Mutating a minibinder against a Hyphomonadaceae host attachment protein

The starting design was a helical minibinder of 84 residues, which lay across several strands and the beginning of a helix on its target, a host attachment protein from Hyphomonadaceae. All structures and binding outcomes described here were computed, not measured.

Target sequence: MHLRNGDWVVVCDGGKYVVYENQGDTDRLDLRIVSFDDHVNPPTHEQGTDKPGRFKSPDGQTSSAENTDWHEQEEKRFIGALAKQMDGWATAEPGRRFVLVADPRSMGTLRQSLNEHTLSRIEQTVTGDHAHRTVTEIEALINRT

Starting binder sequence: PAEFDRMAPLIERFLEAGGISEGLAASLFLQLVEKEPSTPAAVRRLERLLRRIERHAARRGRRYGPPSLRRRARRRLRRLRAAQ

The two are predicted to dock like this:
């Protein structure tokens, strides 16, 4: 993969993303952060569940299954929001090129959510959860492919 | 140090406002460590940012990320200090 000056790299998983712009060239990458976000859990105090007088506890087994479904829905909403931002970035600069680095689930959500123009601007994809990587590690990853 | 000057205030503002987690803040900190020169001033600025992230999490009874992220953050800062 040959990332040009001005190309963007979107790195995400279901819980966070970081977006970079290459301010270097194809031979010497220099990725700089241009956007970031993560999925922050809602405040629990709004629910009132912390009150000391509550003695009844639900079966943890049922609660665990419901939390898993909620988690997957919230991840999908989070990555859908990233897709909308990417569509906006592609509209603002129609010649902008993207490299997309994402775990399999987020990759699937992005492909389903991105519009045709934005999809046409994705020059390469890298499947894997690399959202925890440093910029140097992302540069190395791009250079390998 | 232009990247640090641009990014550190954003990280701090978003963290204090609850717009990002301590984990993301620490991941972004790792990005900044890799771009900073090995000078005493740069090390002090990076240490101050990491301490702010740590304190934000500690006020809420937690660590700023999983053990592997915390080890990486401390290790990278130590390497930058050693290169002075």
């Amino acid at each position: 993969m040959h990332l040009r000056n001005g190309d963007w790299v979107v790195v995400c998983d279901g819980g966070k993303y970081v977006v970079y712009e290459n301010q270097g060239d194809t031979d010497r990458l220099d990725l700089r952060i241009v956007s970031f976000d993560d999925h922050v859990n809602p405040p629990t105090h709004e629910q009132g569940t912390d009150k000391p007088g509550r003695f009844k506890s639900p079966d943890g087994q049922t609660s665990s299954a419901e939390n898993t479904d909620w988690h997957e829905q919230e991840e999908k909403r989070f990555i859908g929001a990233l897709a909308k931002q990417m569509d906006g970035w592609a509209t603002a600069e129609p010649g902008r090129r993207f490299v997309l680095v994402a775990d399999p689930r987020s990759m699937g959500t992005l492909r389903q959510s991105l519009n045709e123009h934005t999809l046409s601007r994705i020059e390469q994809t890298v499947t894997g959860d690399h959202a925890h990587r440093t910029v140097t590690e992302i540069e190395a990853l791009i250079n390998r492919t | 140090p232009a990247e640090f000057d641009r990014m550190a205030p954003l990280i701090e503002r978003f963290l204090e406002a609850g717009g990002i987690s301590e984990g993301l803040a620490a991941s972004l900190f790792l990005q900044l460590v890799e771009k900073e020169p090995s000078t005493p001033a740069a090390v002090r600025r990076l240490e101050r940012l990491l301490r702010r992230i740590e304190r934000h999490a500690a006020r809420r009874g937690r660590r700023y990320g999983p053990p592997s992220l915390r080890r990486r953050a401390r290790r990278r800062l130590r390497r930058l200090r050693a290169a002075q």

The binder's M7, F14, I20, L24 and L28 gathered around the target's F36, an aromatic residue on a strand. Beside this hydrophobic cluster, binder S21 hydrogen-bonded to target D38, and binder Q31 to target Y20. Farther along, the binder's E34, K35, R72 and R76 met a polar, largely acidic region around the target's helix.

The first candidate combined L30I in helix 2 with R72D in helix 4, and the binder ended up with much worse predicted binding. Binder L30 had only grazed target T134, while R72 had formed a salt bridge with target E137 and a hydrogen bond to the backbone of target H132. No reliable bound arrangement emerged. Aspartate may have repelled E137, but the two mutations' effects could not be separated.

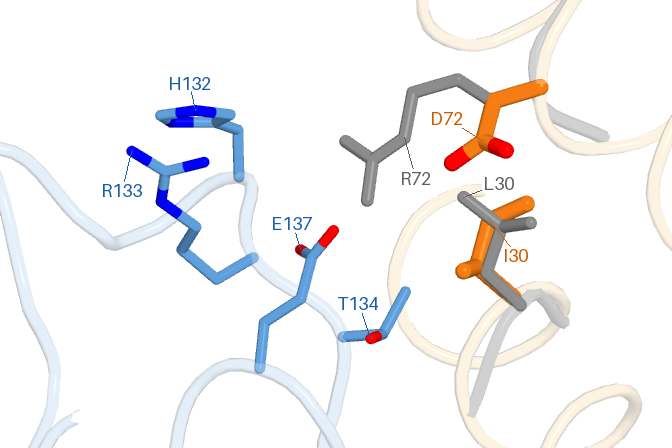
L30I/R72D laid onto the earlier pose near target H132, T134 and E137, with old side chains in gray, new ones in orange and target residues in blue. Throughout, dashed lines are the polar contacts of just the one model drawn; the text goes by what most predictions agree on, which may be fewer bonds.

The modelled grip of the K35D candidate loosened. In helix 2, the binder's lysine had paired with target D30 and E139 and rested against V135, despite the nearby positive charge of target R32. Aspartate paired with R32 instead, and the binder shifted, losing helix 1 contacts with target R32 and I33. The new charge pair was apparently a poor trade.

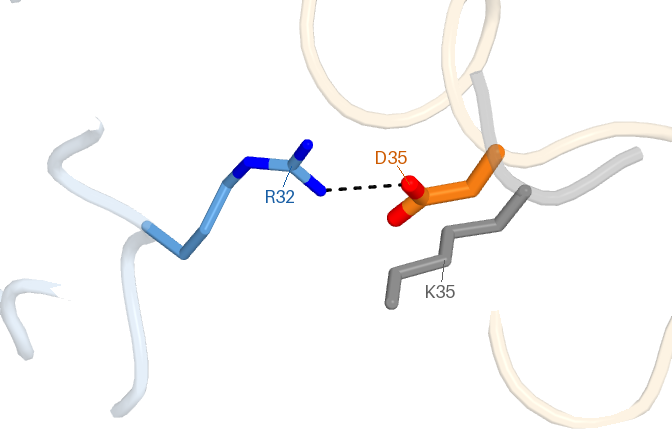
K35D beside target R32, with the old binder laid onto the new pose.

With L28F/L30Q, both in helix 2, the binder was predicted to bind far less tightly. L28 had nestled against target V18 and F36, whereas L30 sat at the margin, and the candidate could not be placed with confidence. Phenylalanine may have crowded the cluster, though a cost from glutamine could not be excluded.

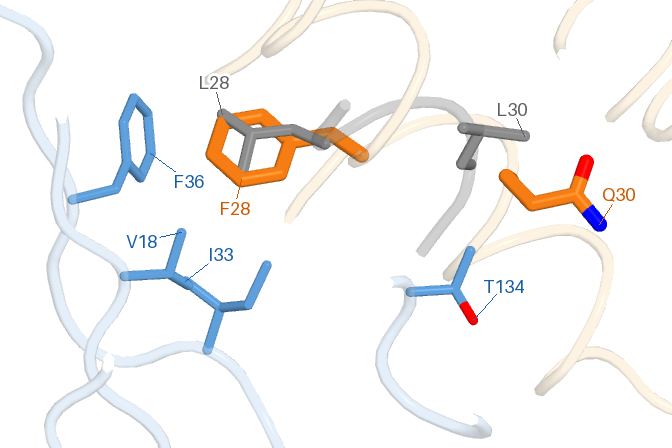
L28F/L30Q with target V18, I33, F36 and T134.

Once R72W was introduced, the design became a much weaker binder in the prediction, with no dependable pose. Tryptophan, like aspartate before it, removed the long, positive side chain that had reached target H132 and E137, suggesting that arginine suited this edge. The starting design remained the running best.

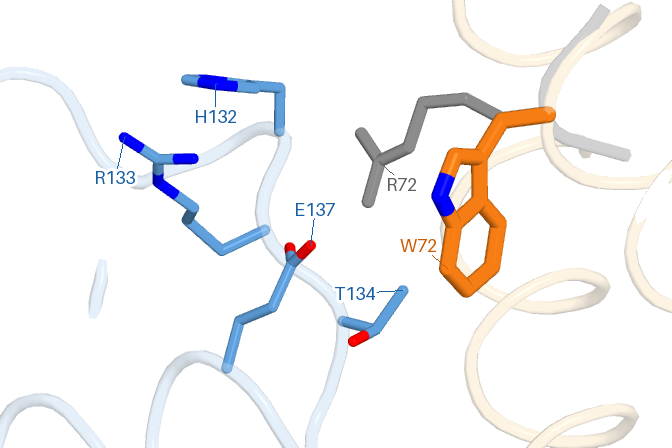
R72W laid onto the earlier pose near target H132, R133, T134 and E137.

As for E34Q/K35Q in helix 2, predicted binding ended up much worse. Binder E34 had hydrogen-bonded to target T134 and T136, next to the salt bridges made by K35. Glutamines can form hydrogen bonds but carry no charge, and no convincing complex formed. Either mutation could have been responsible.

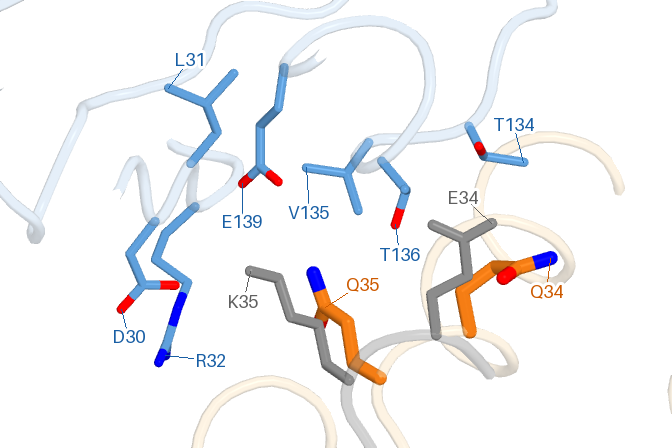
E34Q/K35Q among target D30, R32, T134, T136 and E139.

The predicted grip of the E34A candidate tightened, making it the running best. Alanine gave up the hydrogen bonds to target T134 and T136 and made no lasting contact itself. Elsewhere, binder I11 reached target F36 and binder K35 settled against target R32, while binder Q31 lost some packing and R72 lost its salt bridge. Removing a negative charge near the target's E137 and E139 may have outweighed those losses. The result also suggested that the R72 salt bridge alone did not explain the earlier setbacks at that position.

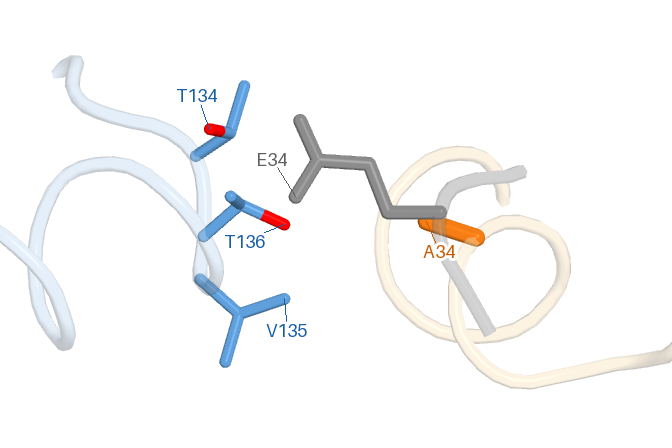
E34A beside target T134, V135 and T136.

With I20P added to E34A, the binder was expected to hold the target far less tightly. I20, in the loop between helices 1 and 2, had leaned on target F36, and its replacement left no trustworthy pose. Proline restricts the backbone, so it may have distorted the loop as well as removing hydrophobic contact.

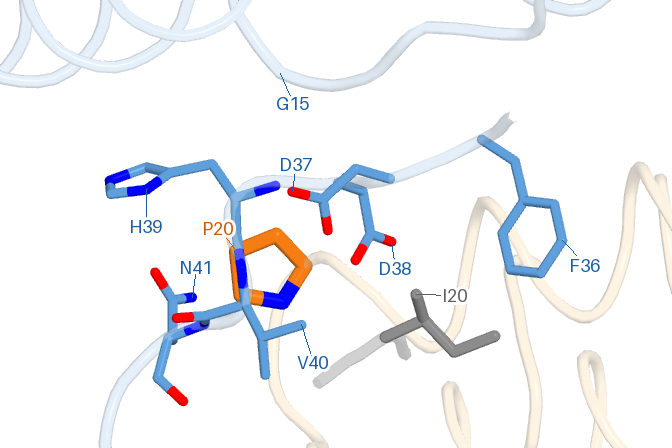
I20P laid onto the earlier pose near target F36, D37, D38 and V40.

Once G19H entered the same loop, the candidate became a much weaker predicted binder. Glycine had only brushed target D37, D38 and V40, and the histidine version found no reliable placement. Such faint contacts explained little, although there may have been too little room for a ring.

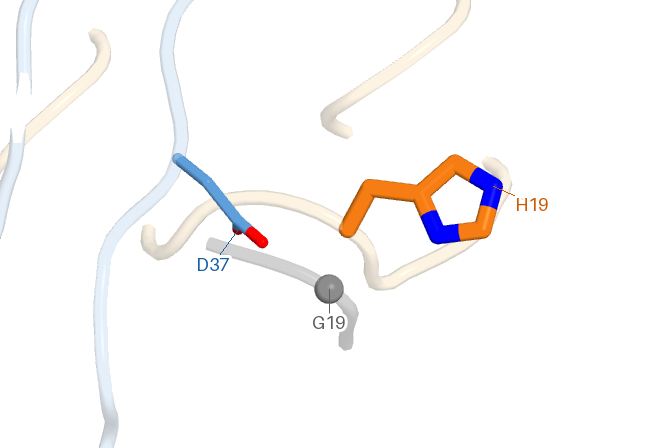
G19H near target D37.

As for M7L in helix 1, the binder ended up binding much worse in the model. Methionine had touched both I33 and F36 on the target, but leucine reached only I33. Binder L28 also lost target V18, while binder Q31 regained target I33. Both side chains are hydrophobic, so methionine's longer, unbranched shape was probably what mattered.

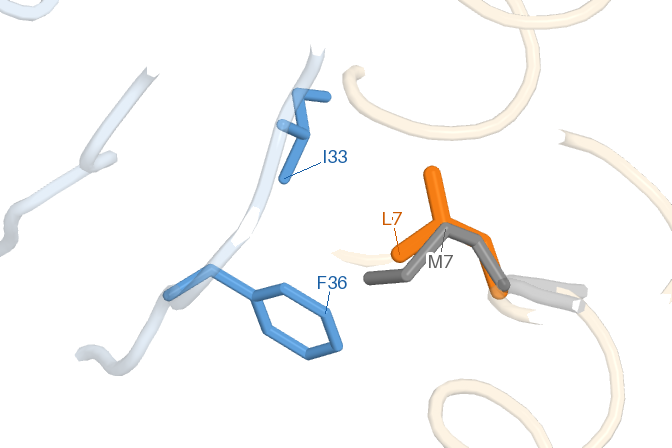
M7L against target I33 and F36.

The computed grip of the L24Y candidate loosened. In helix 2, leucine had lain against target F36, D37 and D38. Tyrosine kept those contacts, added target K16 and V18, and hydrogen-bonded to the backbone of target Y17, while binder L28 lost V18. The wider contact did not explain the decline, though partly burying a hydroxyl can cost more than its hydrogen bond repays.

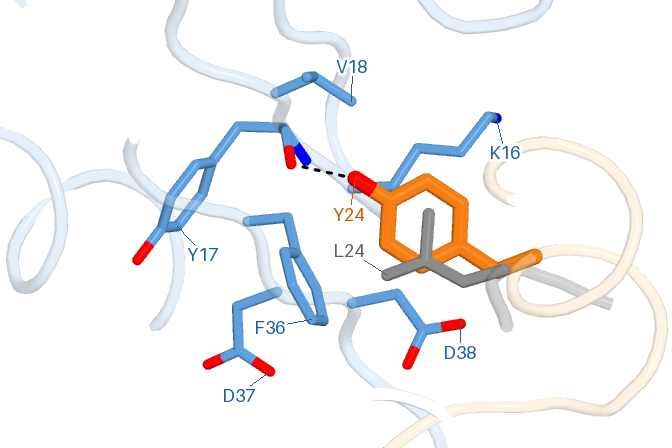
L24Y among target K16, Y17, V18, F36 and D38.

With L28V, the binder appeared in the model to bind far less tightly. Valine kept target F36 but exchanged V18 for I33, which binder Q31 also picked up. Being shorter and branched closer to the backbone, valine may have filled this space less well than leucine.

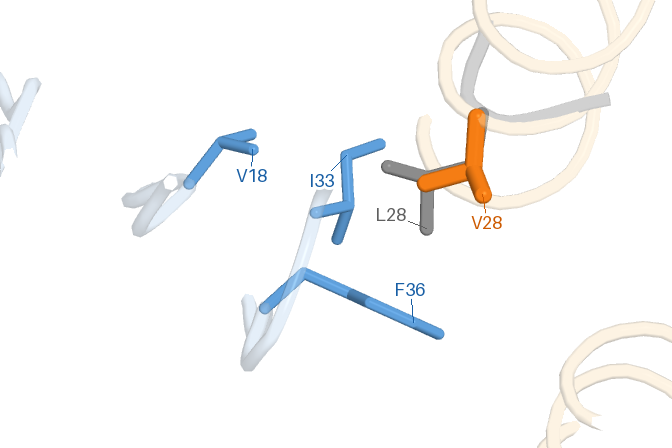
L28V with target V18, I33 and F36.

Once K35Q was introduced alone on the E34A background, the design became a much weaker binder by prediction. Lysine had bridged to target D30 and E139, and with glutamine no credible pose remained. Both reversing and removing the charge had now hurt, pointing to a need for a positive group between those acids.

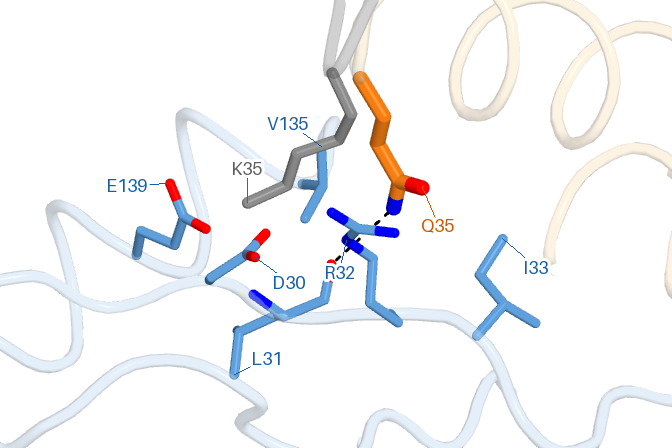
K35Q near target D30, R32, V135 and E139.

As for R6E/L32F, in helices 1 and 2 respectively, computed binding ended up much worse. Both original residues had only skimmed target I33 in the running best, and the candidate's placement was uncertain. Those light contacts did not reveal whether the reversed charge or the added bulk was responsible.

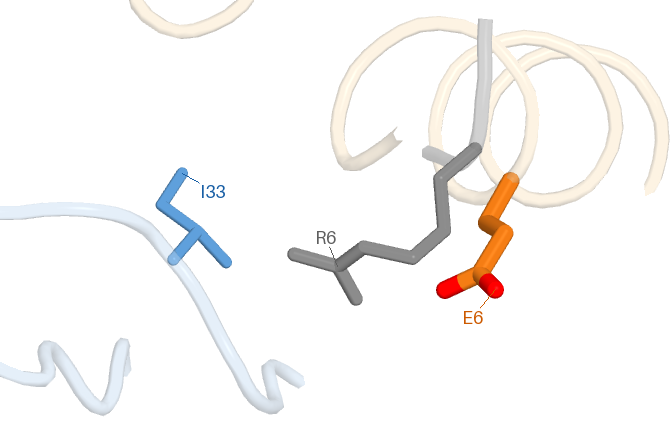
R6E near target I33.

The predicted grip of the L24F/Q31N candidate tightened, and both helix 2 mutations joined E34A in the running best. Phenylalanine kept leucine's contacts and extended to target K16 and V18, as tyrosine had, but without a hydroxyl. The shorter asparagine preserved the hydrogen bond to target Y20 and the contact with V135, adding a hydrogen bond to the V135 backbone and packing against target I33 and T134. Binder L10 also reached target F36. A nonpolar ring and a closer-fitting amide were both plausible benefits, but neither was tested alone.

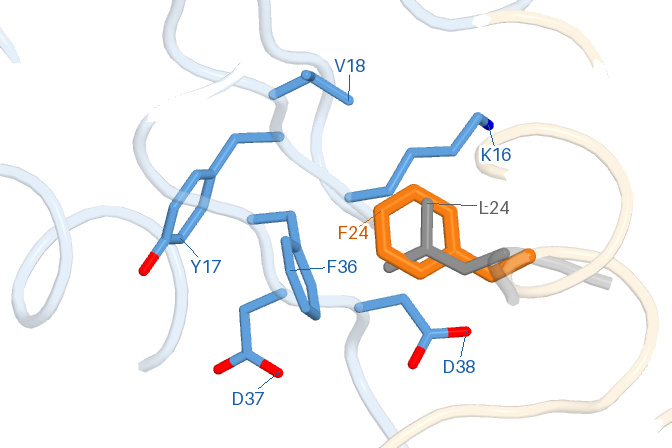
L24F among target K16, V18, F36, D37 and D38.

With L28Y, the binder was predicted to hold on far less tightly. Leucine had by now been resting on target F36 alone, and tyrosine yielded no well-defined complex. Taken with valine and the earlier pair containing phenylalanine, this suggested a space closely matched to leucine's size and shape.

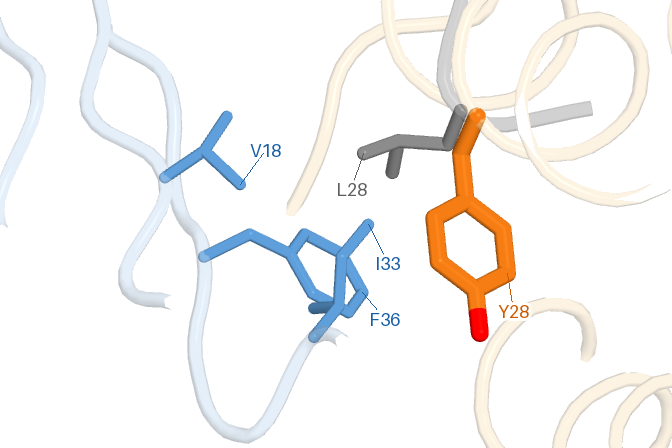
L28Y beside target V18, I33 and F36.

Once G19A was introduced, the candidate became a tighter predicted binder and the new running best. Alanine itself only grazed target D37 and D38. The gains lay elsewhere: binder R6 recovered its hydrogen bond to the target's I33 backbone, binder L30 met target T134, and binder R72 paired again with target E137. A methyl group may have steadied the loop where histidine was too large, although the local contacts did not establish this.

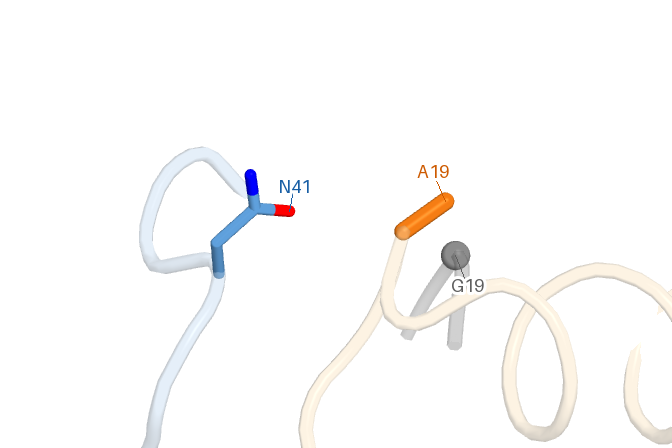
G19A near target N41.

As for E3P/K35D, the binder ended up with much worse predicted binding. In helix 1, E3 had formed a salt bridge with target R32 and a hydrogen bond to the target's I33 backbone, whereas proline held no stable contact. Aspartate at binder position 35 traded the bridges to target D30 and E139 for a hydrogen bond to T136, and the binder shifted. The loss fitted the earlier K35 results, leaving proline's share unknown.

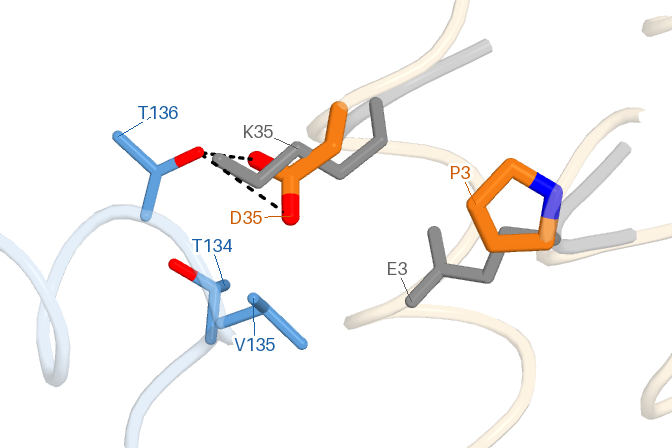
E3P/K35D with target T134, V135 and T136, the old binder laid onto the new pose.

The best design overall carried G19A/L24F/Q31N/E34A. It had a confidently modelled interface and was predicted to bind much better than the start.

Final binder sequence: PAEFDRMAPLIERFLEAGAISEGFAASLFLNLVAKEPSTPAAVRRLERLLRRIERHAARRGRRYGPPSLRRRARRRLRRLRAAQ

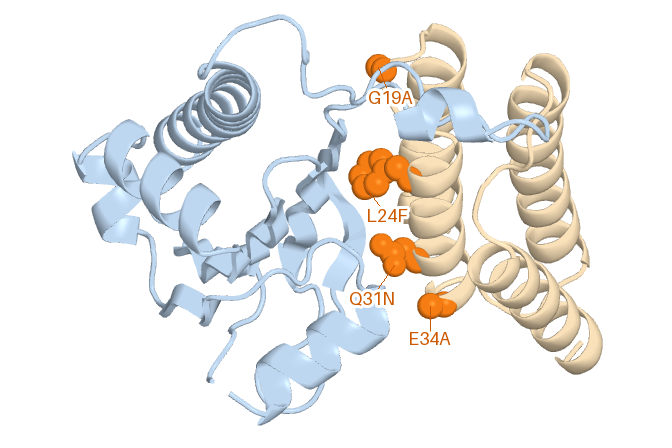
The whole final complex, with the target in pale blue, the binder in pale orange and side chains that differ from the start as orange spheres.

Taken together, the predictions favored a binder that enclosed target F36 with hydrophobic side chains, here M7, L10, I11, F14, I20, F24 and L28. Shape seemed to matter within that cluster: methionine was preferred to leucine at binder position 7, leucine to valine or tyrosine at 28, and isoleucine to proline at 20. Phenylalanine at 24 was favored together with asparagine at 31, whose amide linked target Y20 and V135, whereas tyrosine at 24 was disfavored.

Around that cluster, the predictions favored lysine at binder position 35 to pair with target D30 and E139, arginine at 72 near target E137, and small, neutral alanines at 19 and 34. They argued against removing or reversing those positive charges, against a bulky residue at 19, and against keeping glutamate at 34 beside the target's acidic helix, even though it made hydrogen bonds there.